The surface covered by this antibody Fv lay across a β-sheet and a neighboring helix of a DUF503 domain-containing protein from Fusobacteriaceae. It was rich in acidic side chains, with a few basic and hydrophobic ones among them.

Target: MYVAAVKIKIRFVISFSLKDKRMRLRSIKDKFTSKFKTQLTEVELQDNKNFTVLGFSFVTGSYSLAQSIEGKMVAYIEDNCEDEIVDIDSYIEKF

Starting antibody: VH: EVQLVESGGGLVQPGGSLRLSCAASGFDISKNAMHWVRQAPGKGLEWVASINLKKGWIYYADSVKGRFTISADTSKNTAYLQMNSLRAEDTAVYYCARIPYGSTGRHIDYWGQGTLVTVSS VL: DIQMTQSPSSLSASVGDRVTITCRASQSVWDTLAWYQQKPGKAPKLLIYSARRLQSGVPSRFSGSRSGTDFTLTISSLQPEDFATYYCQQRFGLPETFGQGTKVEIK

Modelled complex:
């Protein structure tokens, strides 16, 4: 069994209120969950108005399938994110 | 195989213009970000400009804003840096660099060989 | 702007030595930091991304770590091909910035 864990680091070009940040992030979270039936969660920088870290994880039976699924999920976030993705940190581990 | 090949450097007088080209092969620039980074002789690295071709976002360092224009022709898989109103302090090796889009890393993973721009009388 | 301060500016070391280079950010850049190696007359080469992740094809003697705004590149046993200049880069904020470089020379 392979576990994939992905963190996506985003820089907002415009300074938001935390309320406006939450609203902006809810859109991408809802779209992602609807598309993949997997939660996209703010895992770090929750109190930062200019940045966020979003995370997701999943399991699969093969390393190559994990890479393929992760690539589709990241591409979807890229296509639907209104702000700059400054880093993606991912890990695929066999258990 | 990923390759980046810069061209268009040379000697130019202050106030002159040059256009640098970065021919890419082994990947599709239209789905990536491209950077220009320069290095003055004997000095460190300085970020100059970025283009996210997927989103159309463009950023410039303050030192070049208004004088340099980053662009691309996706049909030729080539990025460009139009440099106008050149100054002596623009003298550097100019590197083209890729920021890959994928599951891991949003940092420069491939650099071109660089092209030298010399601005002097 | 986020300033990246490397230390030392240069060092002399022998083959087999453990080498440590530090990079300090003037404000938090989280883990959004890369390390590059540059040899004379050549383009930089990526070593470490996301502060700690080893780039594919880079020898395991290279490692990266973070403590707050302090980042460390370590070469556990220096090899002849490791004599070069090393740069850190942050991409968390704009403008993107590099450290001034650390030159590793043969003793």
């Amino acid at each position: 069994m392979y576990v994939a864990a992905v963190k996506i680091k985003i820089r907002f070009v415009i300074s938001f209120s935390l309320k406006d940040k939450r609203m902006r992030l809810r859109s991408i979270k809802d779209k992602f969950t609807s598309k993949f039936k997997t939660q996209l969660t703010e895992v770090e920088l929750q109190d930062n108005k200019n940045f966020t870290v979003l995370g997701f994880s999943f399991v699969t039976g093969s390393y190559s399938l994990a890479q393929s699924i992760e690539g589709k999920m990241v591409a979807y976030i890229e296509d639907n994110c209104e702000d700059e993705i400054v880093d993606i940190d991912s890990y695929i581990e066999k258990f | 195989e990923v390759q980046l090949v810069e061209s268009g450097g040379g000697l130019v007088q202050p106030g002159g213009s040059l256009r640098l080209s970065c021919a890419a092969s082994g990947f599709d620039i239209s789905k990536n970000a491209m950077h220009w980074v320069r290095q003055a002789p004997g000095k460190g690295l300085e970020w100059v400009a970025s283009i996210n071709l997927k989103k159309g976002w463009i950023y410039y360092a303050d030192s070049v804003k208004g004088r340099f224009t980053i662009s691309a022709d996706t049909s030729k898989n080539t990025a460009y840096l139009q440099m106008n109103s050149l100054r002596a302090e623009d003298t550097a090796v100019y590197y083209c660099a890729r920021i890959p889009y994928g599951s891991t890393g949003r940092h420069i993973d491939y650099w071109g060989q660089g092209t030298l721009v010399t601005v002097s009388s | 702007d986020i300033q990246m301060t490397q230390s030392p500016s240069s060092l002399s070391a022998s083959v087999g030595d453990r080498v440590t280079i530090t990079c300090r950010a003037s404000q938090s850049v989280w883990d959004t930091l890369a390390w590059y190696q540059q040899k004379p007359g050549k383009a930089p080469k990526l070593l470490i991304y996301s502060a700690r992740r080893l780039q594919s094809g880079v020898p395991s003697r290279f490692s990266g770590s973070r403590s707050g705004t302090d980042f460390t590149l370590t070469i556990s046993s220096l090899q002849p091909e490791d004599f070069a200049t090393y740069y850190c880069q942050q991409r968390f904020g704009l403008p993107e910035t590099f450290g001034q470089g650390t030159k590793v020379e043969i003793k």

All structures and binding effects here were computed, and only experiments could confirm them. Numbering runs sequentially along each chain. Antibody residues are labeled heavy-chain or light-chain, and unlabeled residues belong to the target. Each mutant was compared with the parent, the best design up to that point.

The first mutant combined heavy-chain N52F, at an asparagine that grazed E84, with light-chain S50Y, at a serine that hydrogen-bonded to D87 and lay against D89. Predicted affinity was far lower. The mutant could not be placed reliably; either aromatic ring may have crowded a site suited to a small polar residue.

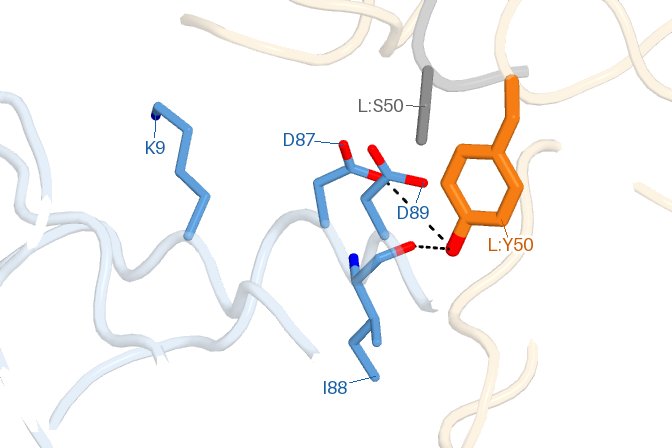
Light-chain S50Y near D87 and D89, with the old side chain gray, the new one orange and target residues blue. Each close-up shows one of several predicted models, with close polar atoms joined by dashes; the discussion ignores those that don't recur across predictions.

Heavy-chain W57K replaced a ring resting on E82, D83 and E84, while light-chain T32W replaced a threonine against V86. The calculation strongly disfavored the pair. No dependable binding arrangement emerged, possibly because tryptophan was too large for the space beside V86.

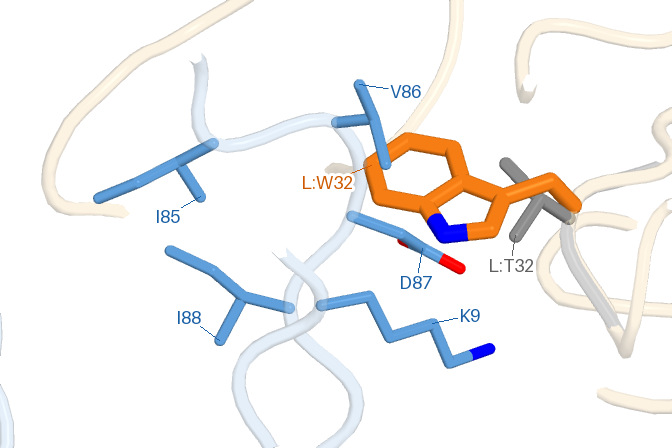
Light-chain T32W near K9, V86 and D87, overlaid on the parent's pose.

Heavy-chain S103G and light-chain D31S altered lightly engaged residues: the serine skimmed E70, V74, I88 and S90, and the aspartate brushed K9 and D87. Predicted binding was reduced. The mutant's placement was uncertain, and such faint original contacts offered little explanation.

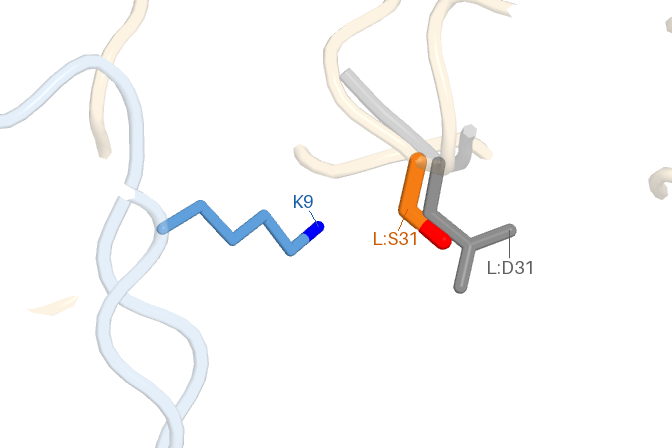
Light-chain D31S near K9, overlaid on the parent's pose.

Next came heavy-chain Y101D, at a tyrosine lying against E78, and light-chain T32P, again beside V86. Together they were predicted to impair binding. The geometry was unresolved, but aspartate could have repelled E78, and proline could have distorted its loop.

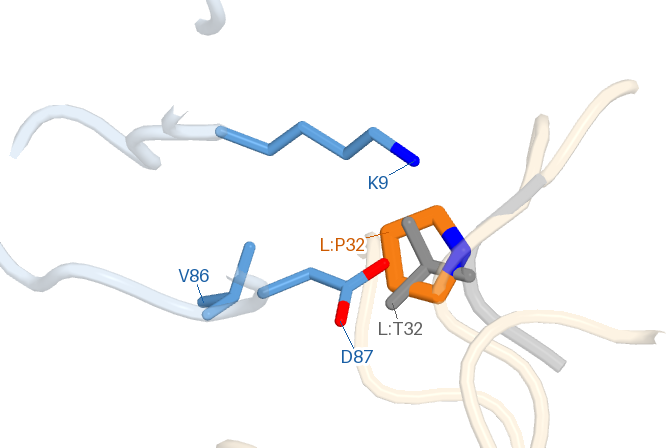
Light-chain T32P near K9, V86 and D87.

Heavy-chain W57Y changed the ring over E82 to E84, and heavy-chain G102Y enlarged a glycine just reaching V74 and I88. Predicted binding was essentially unchanged. Heavy-chain Y57 met V13 and hydrogen-bonded to the E82 backbone, while heavy-chain Y102 touched A75 and E78 and bonded to D79. Losses elsewhere, including light-chain T32 against V86, may have offset these gains.

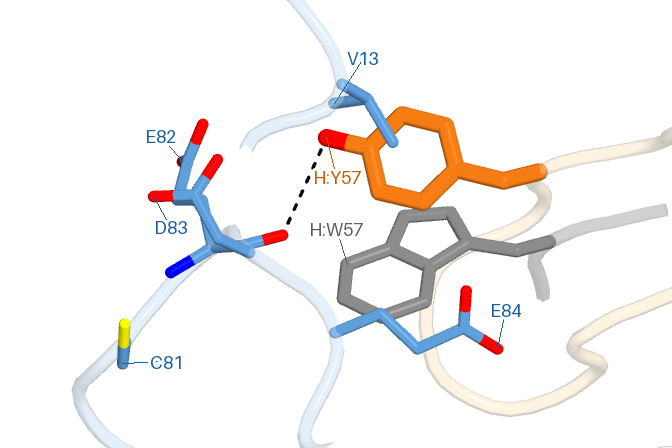
Heavy-chain W57Y near V13 and E82 to E84.

Heavy-chain W57G removed that same ring, alongside heavy-chain S103T at the serine skimming E70. The calculation favored neither mutant nor parent. Glycine made no lasting contact and threonine settled against E70, so the tryptophan was either dispensable or compensated for.

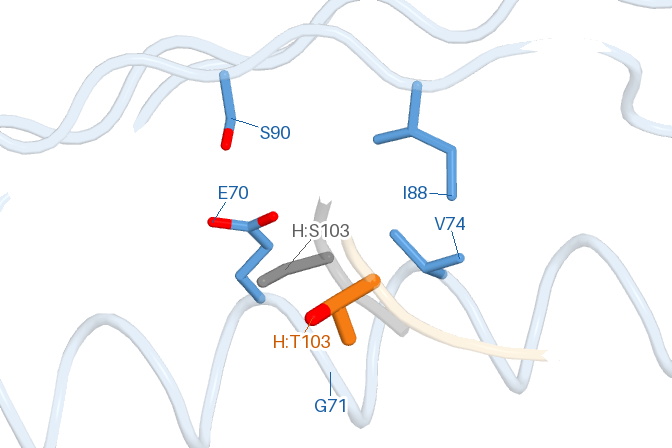
Heavy-chain S103T near E70, V74 and S90.

Heavy-chain Y59A removed a hydroxyl bonded to E84, and heavy-chain S103Q lengthened the serine near the helix. Predicted affinity stayed about level. Alanine lost touch with the target, whereas glutamine reached E70, G71 and the Q67 backbone, perhaps trading one hydrogen bond for another.

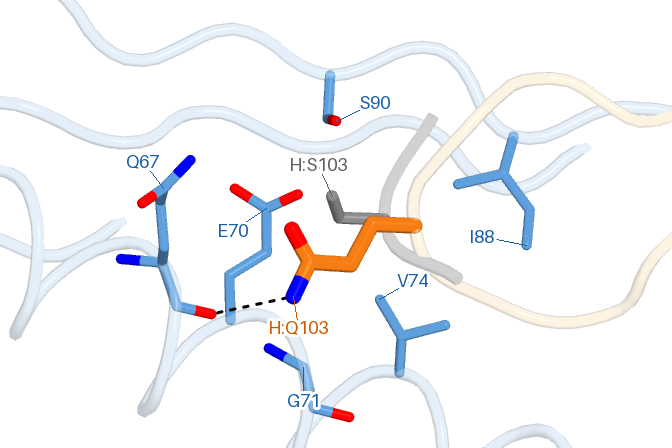
Heavy-chain S103Q near Q67, E70 and G71.

Heavy-chain Y59W revisited the partner of E84, and heavy-chain Y101I replaced the ring against E78. Predicted binding hardly moved. Tryptophan only brushed V13 and E84, while isoleucine kept the E78 contact, suggesting that neither tyrosine was essential.

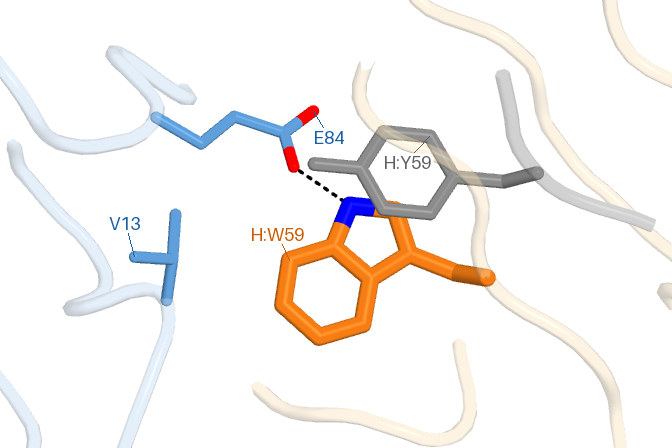
Heavy-chain Y59W near V13 and E84.

Heavy-chain T104S trimmed a residue at the fringe of I88 and S90, and light-chain T32H put a ring at the position touching V86. The combination was computed to be highly unfavorable. No trustworthy complex resulted. Light-chain position 32 now looked intolerant of rings, although every test had included a second mutation.

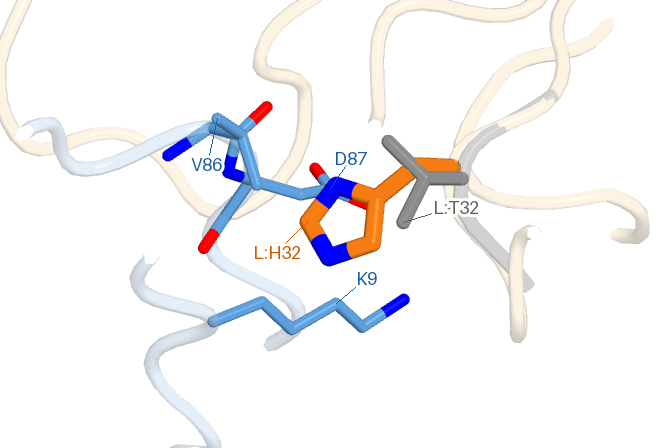
Light-chain T32H near K9, V86 and D87, overlaid on the parent's pose.

Heavy-chain S103L, at the serine near E70, accompanied light-chain R53S, at an arginine that formed a salt bridge with D89 and bonded to the S90 backbone. Predicted affinity was lower, and the docking was uncertain. Because heavy-chain position 103 had accepted larger residues, the lost salt bridge was a plausible cause, though leucine's lack of polarity could also have mattered.

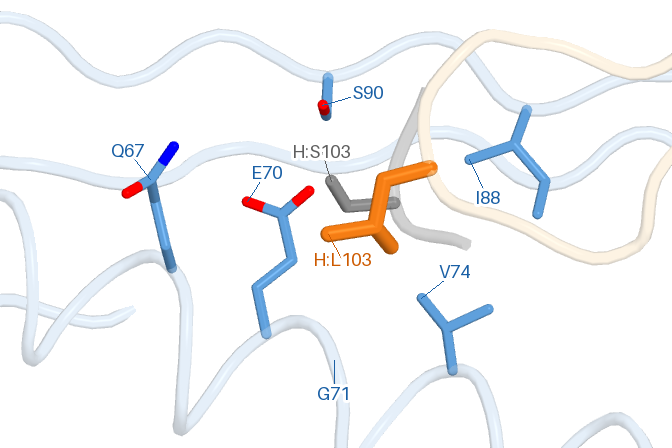
Heavy-chain S103L near E70, V74 and I88.

Heavy-chain G105S changed a glycine whose backbone paired with that of I88. Light-chain R91M changed an arginine that bonded to the V86 backbone and, through its own backbone, to R11. The calculation disfavored this mutant and gave no clear pose. Serine may have hindered the close approach of the backbones, and methionine could not reproduce arginine's side-chain hydrogen bonding.

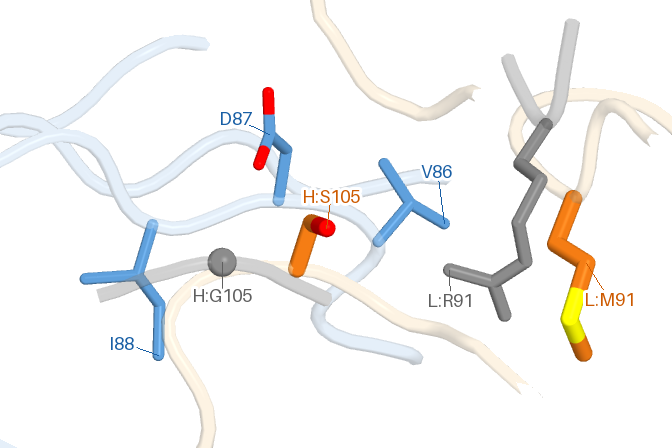
Light-chain R91M and heavy-chain G105S near V86, D87 and I88.

Light-chain T32V swapped a hydroxyl for a methyl beside V86, and light-chain F92L replaced a ring against L45 and F51, at a residue whose backbone bonded to R11. Predicted binding was improved, and both mutations entered the parent. Valine lay against K9 and D87, while leucine retained the F51 contact and R11 bond. Valine's threonine-like shape probably fitted where rings had not, but the credit could not be divided.

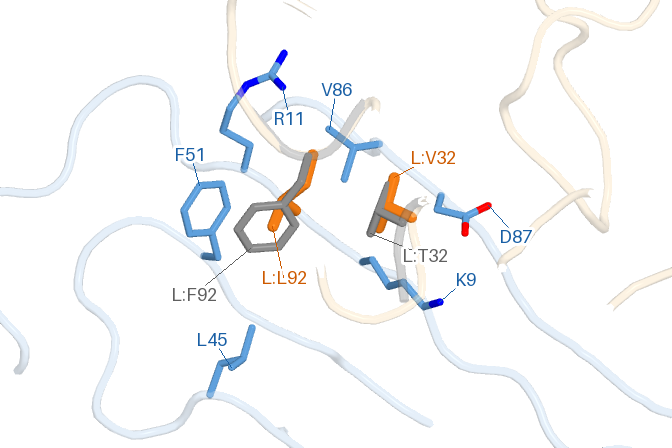
Light-chain F92L and T32V near K9, R11, F51 and D87.

In this new parent, heavy-chain Y101R replaced the tyrosine against E78, and light-chain W30Y replaced a tryptophan resting on L45. Predicted affinity was much higher, so both were carried forward. Arginine formed salt bridges with E78 and D79, while tyrosine hydrogen-bonded to K7 and nestled against K9, E44 and V53. Charge complementarity fitted the earlier results with isoleucine and aspartate at heavy-chain position 101, although the better-seated ring may have mattered as much.

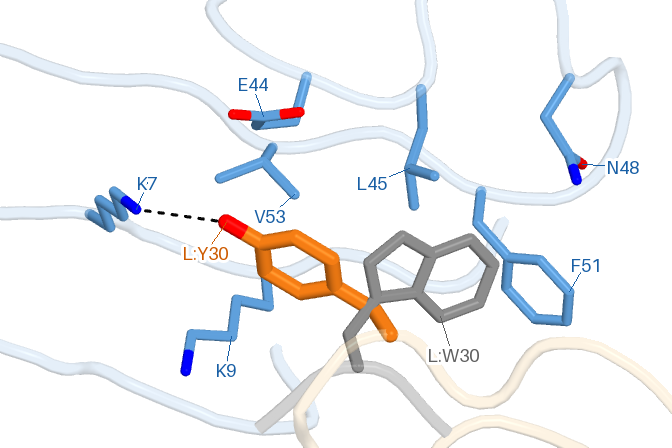
Light-chain W30Y near K7, K9, E44 and V53.

Heavy-chain W57S removed the ring then covering V13 and E82 to E84. Heavy-chain R106Y replaced an arginine that formed a salt bridge with E78 and stretched along V86 to I88. Predicted binding was about the same, and the parent stayed. Serine bonded to E84; tyrosine bonded to E78 and touched V74, I85, D87 and I88. The backbone bond between heavy-chain G105 and I88 disappeared, possibly cancelling any gain.

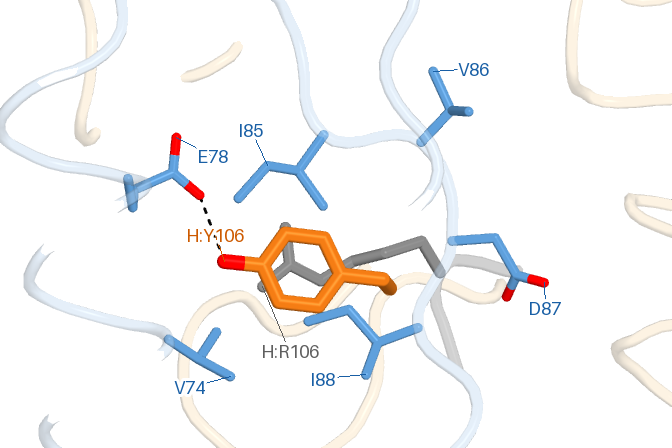
Heavy-chain R106Y near V74, E78 and I85 to I88.

Heavy-chain R106Y, at the arginine bridging to E78, was also paired with heavy-chain T104P, at the threonine grazing I88 and S90. This pair was predicted to improve binding, and both mutations were kept. Tyrosine bonded to E78 and covered I85 to I88. Proline itself made little contact, but the heavy-chain G102 backbone gained a bond to E78 and heavy-chain S103 one to S90. Proline may have helped shape the loop, though neither mutation was tested alone.

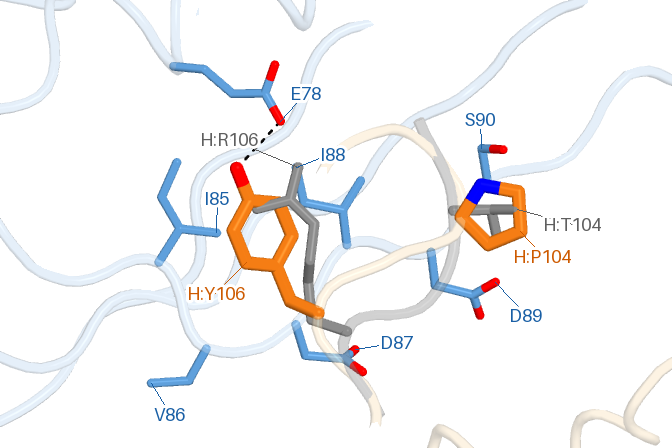
Heavy-chain R106Y and T104P near E78 and I85 to S90.

That mutant was the best overall, strongly favored over the start by the calculation and with a confidently modelled interface. It carried heavy-chain Y101R, T104P and R106Y, and light-chain W30Y, T32V and F92L.

Final antibody: VH: EVQLVESGGGLVQPGGSLRLSCAASGFDISKNAMHWVRQAPGKGLEWVASINLKKGWIYYADSVKGRFTISADTSKNTAYLQMNSLRAEDTAVYYCARIPRGSPGYHIDYWGQGTLVTVSS VL: DIQMTQSPSSLSASVGDRVTITCRASQSVYDVLAWYQQKPGKAPKLLIYSARRLQSGVPSRFSGSRSGTDFTLTISSLQPEDFATYYCQQRLGLPETFGQGTKVEIK

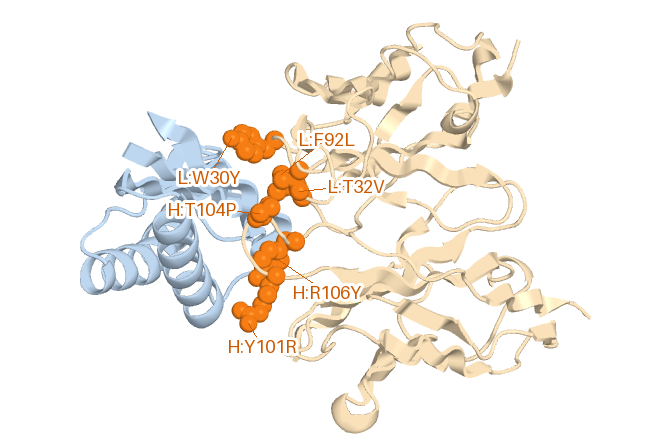
The final complex, with the target pale blue, the antibody pale orange and side chains differing from the start as orange spheres.

For this target, the predictions favored meeting the acidic helix at E78 and D79 with positive charges and hydrogen-bond donors, as supplied by heavy-chain K54, K55, R101 and Y106. Along the strand from I85 to S90, they favored retaining heavy-chain G105 for backbone pairing, light-chain S50 for D87, and light-chain R53 and R91 for D89 and the V86 backbone. Heavy-chain P104 suited this loop when paired with heavy-chain Y106. Around K7, K9 and F51, the preferred light-chain set was tyrosine at 30, compact valine at 32 and leucine at 92. Heavy-chain positions 57 and 59 appeared more forgiving.

With the caution that all mutations came in pairs, the predictions argued against bulky rings or proline at light-chain 32, aromatics at light-chain 50 or heavy-chain 52, a negative charge facing E78, and removal of the light-chain arginines that held the strand.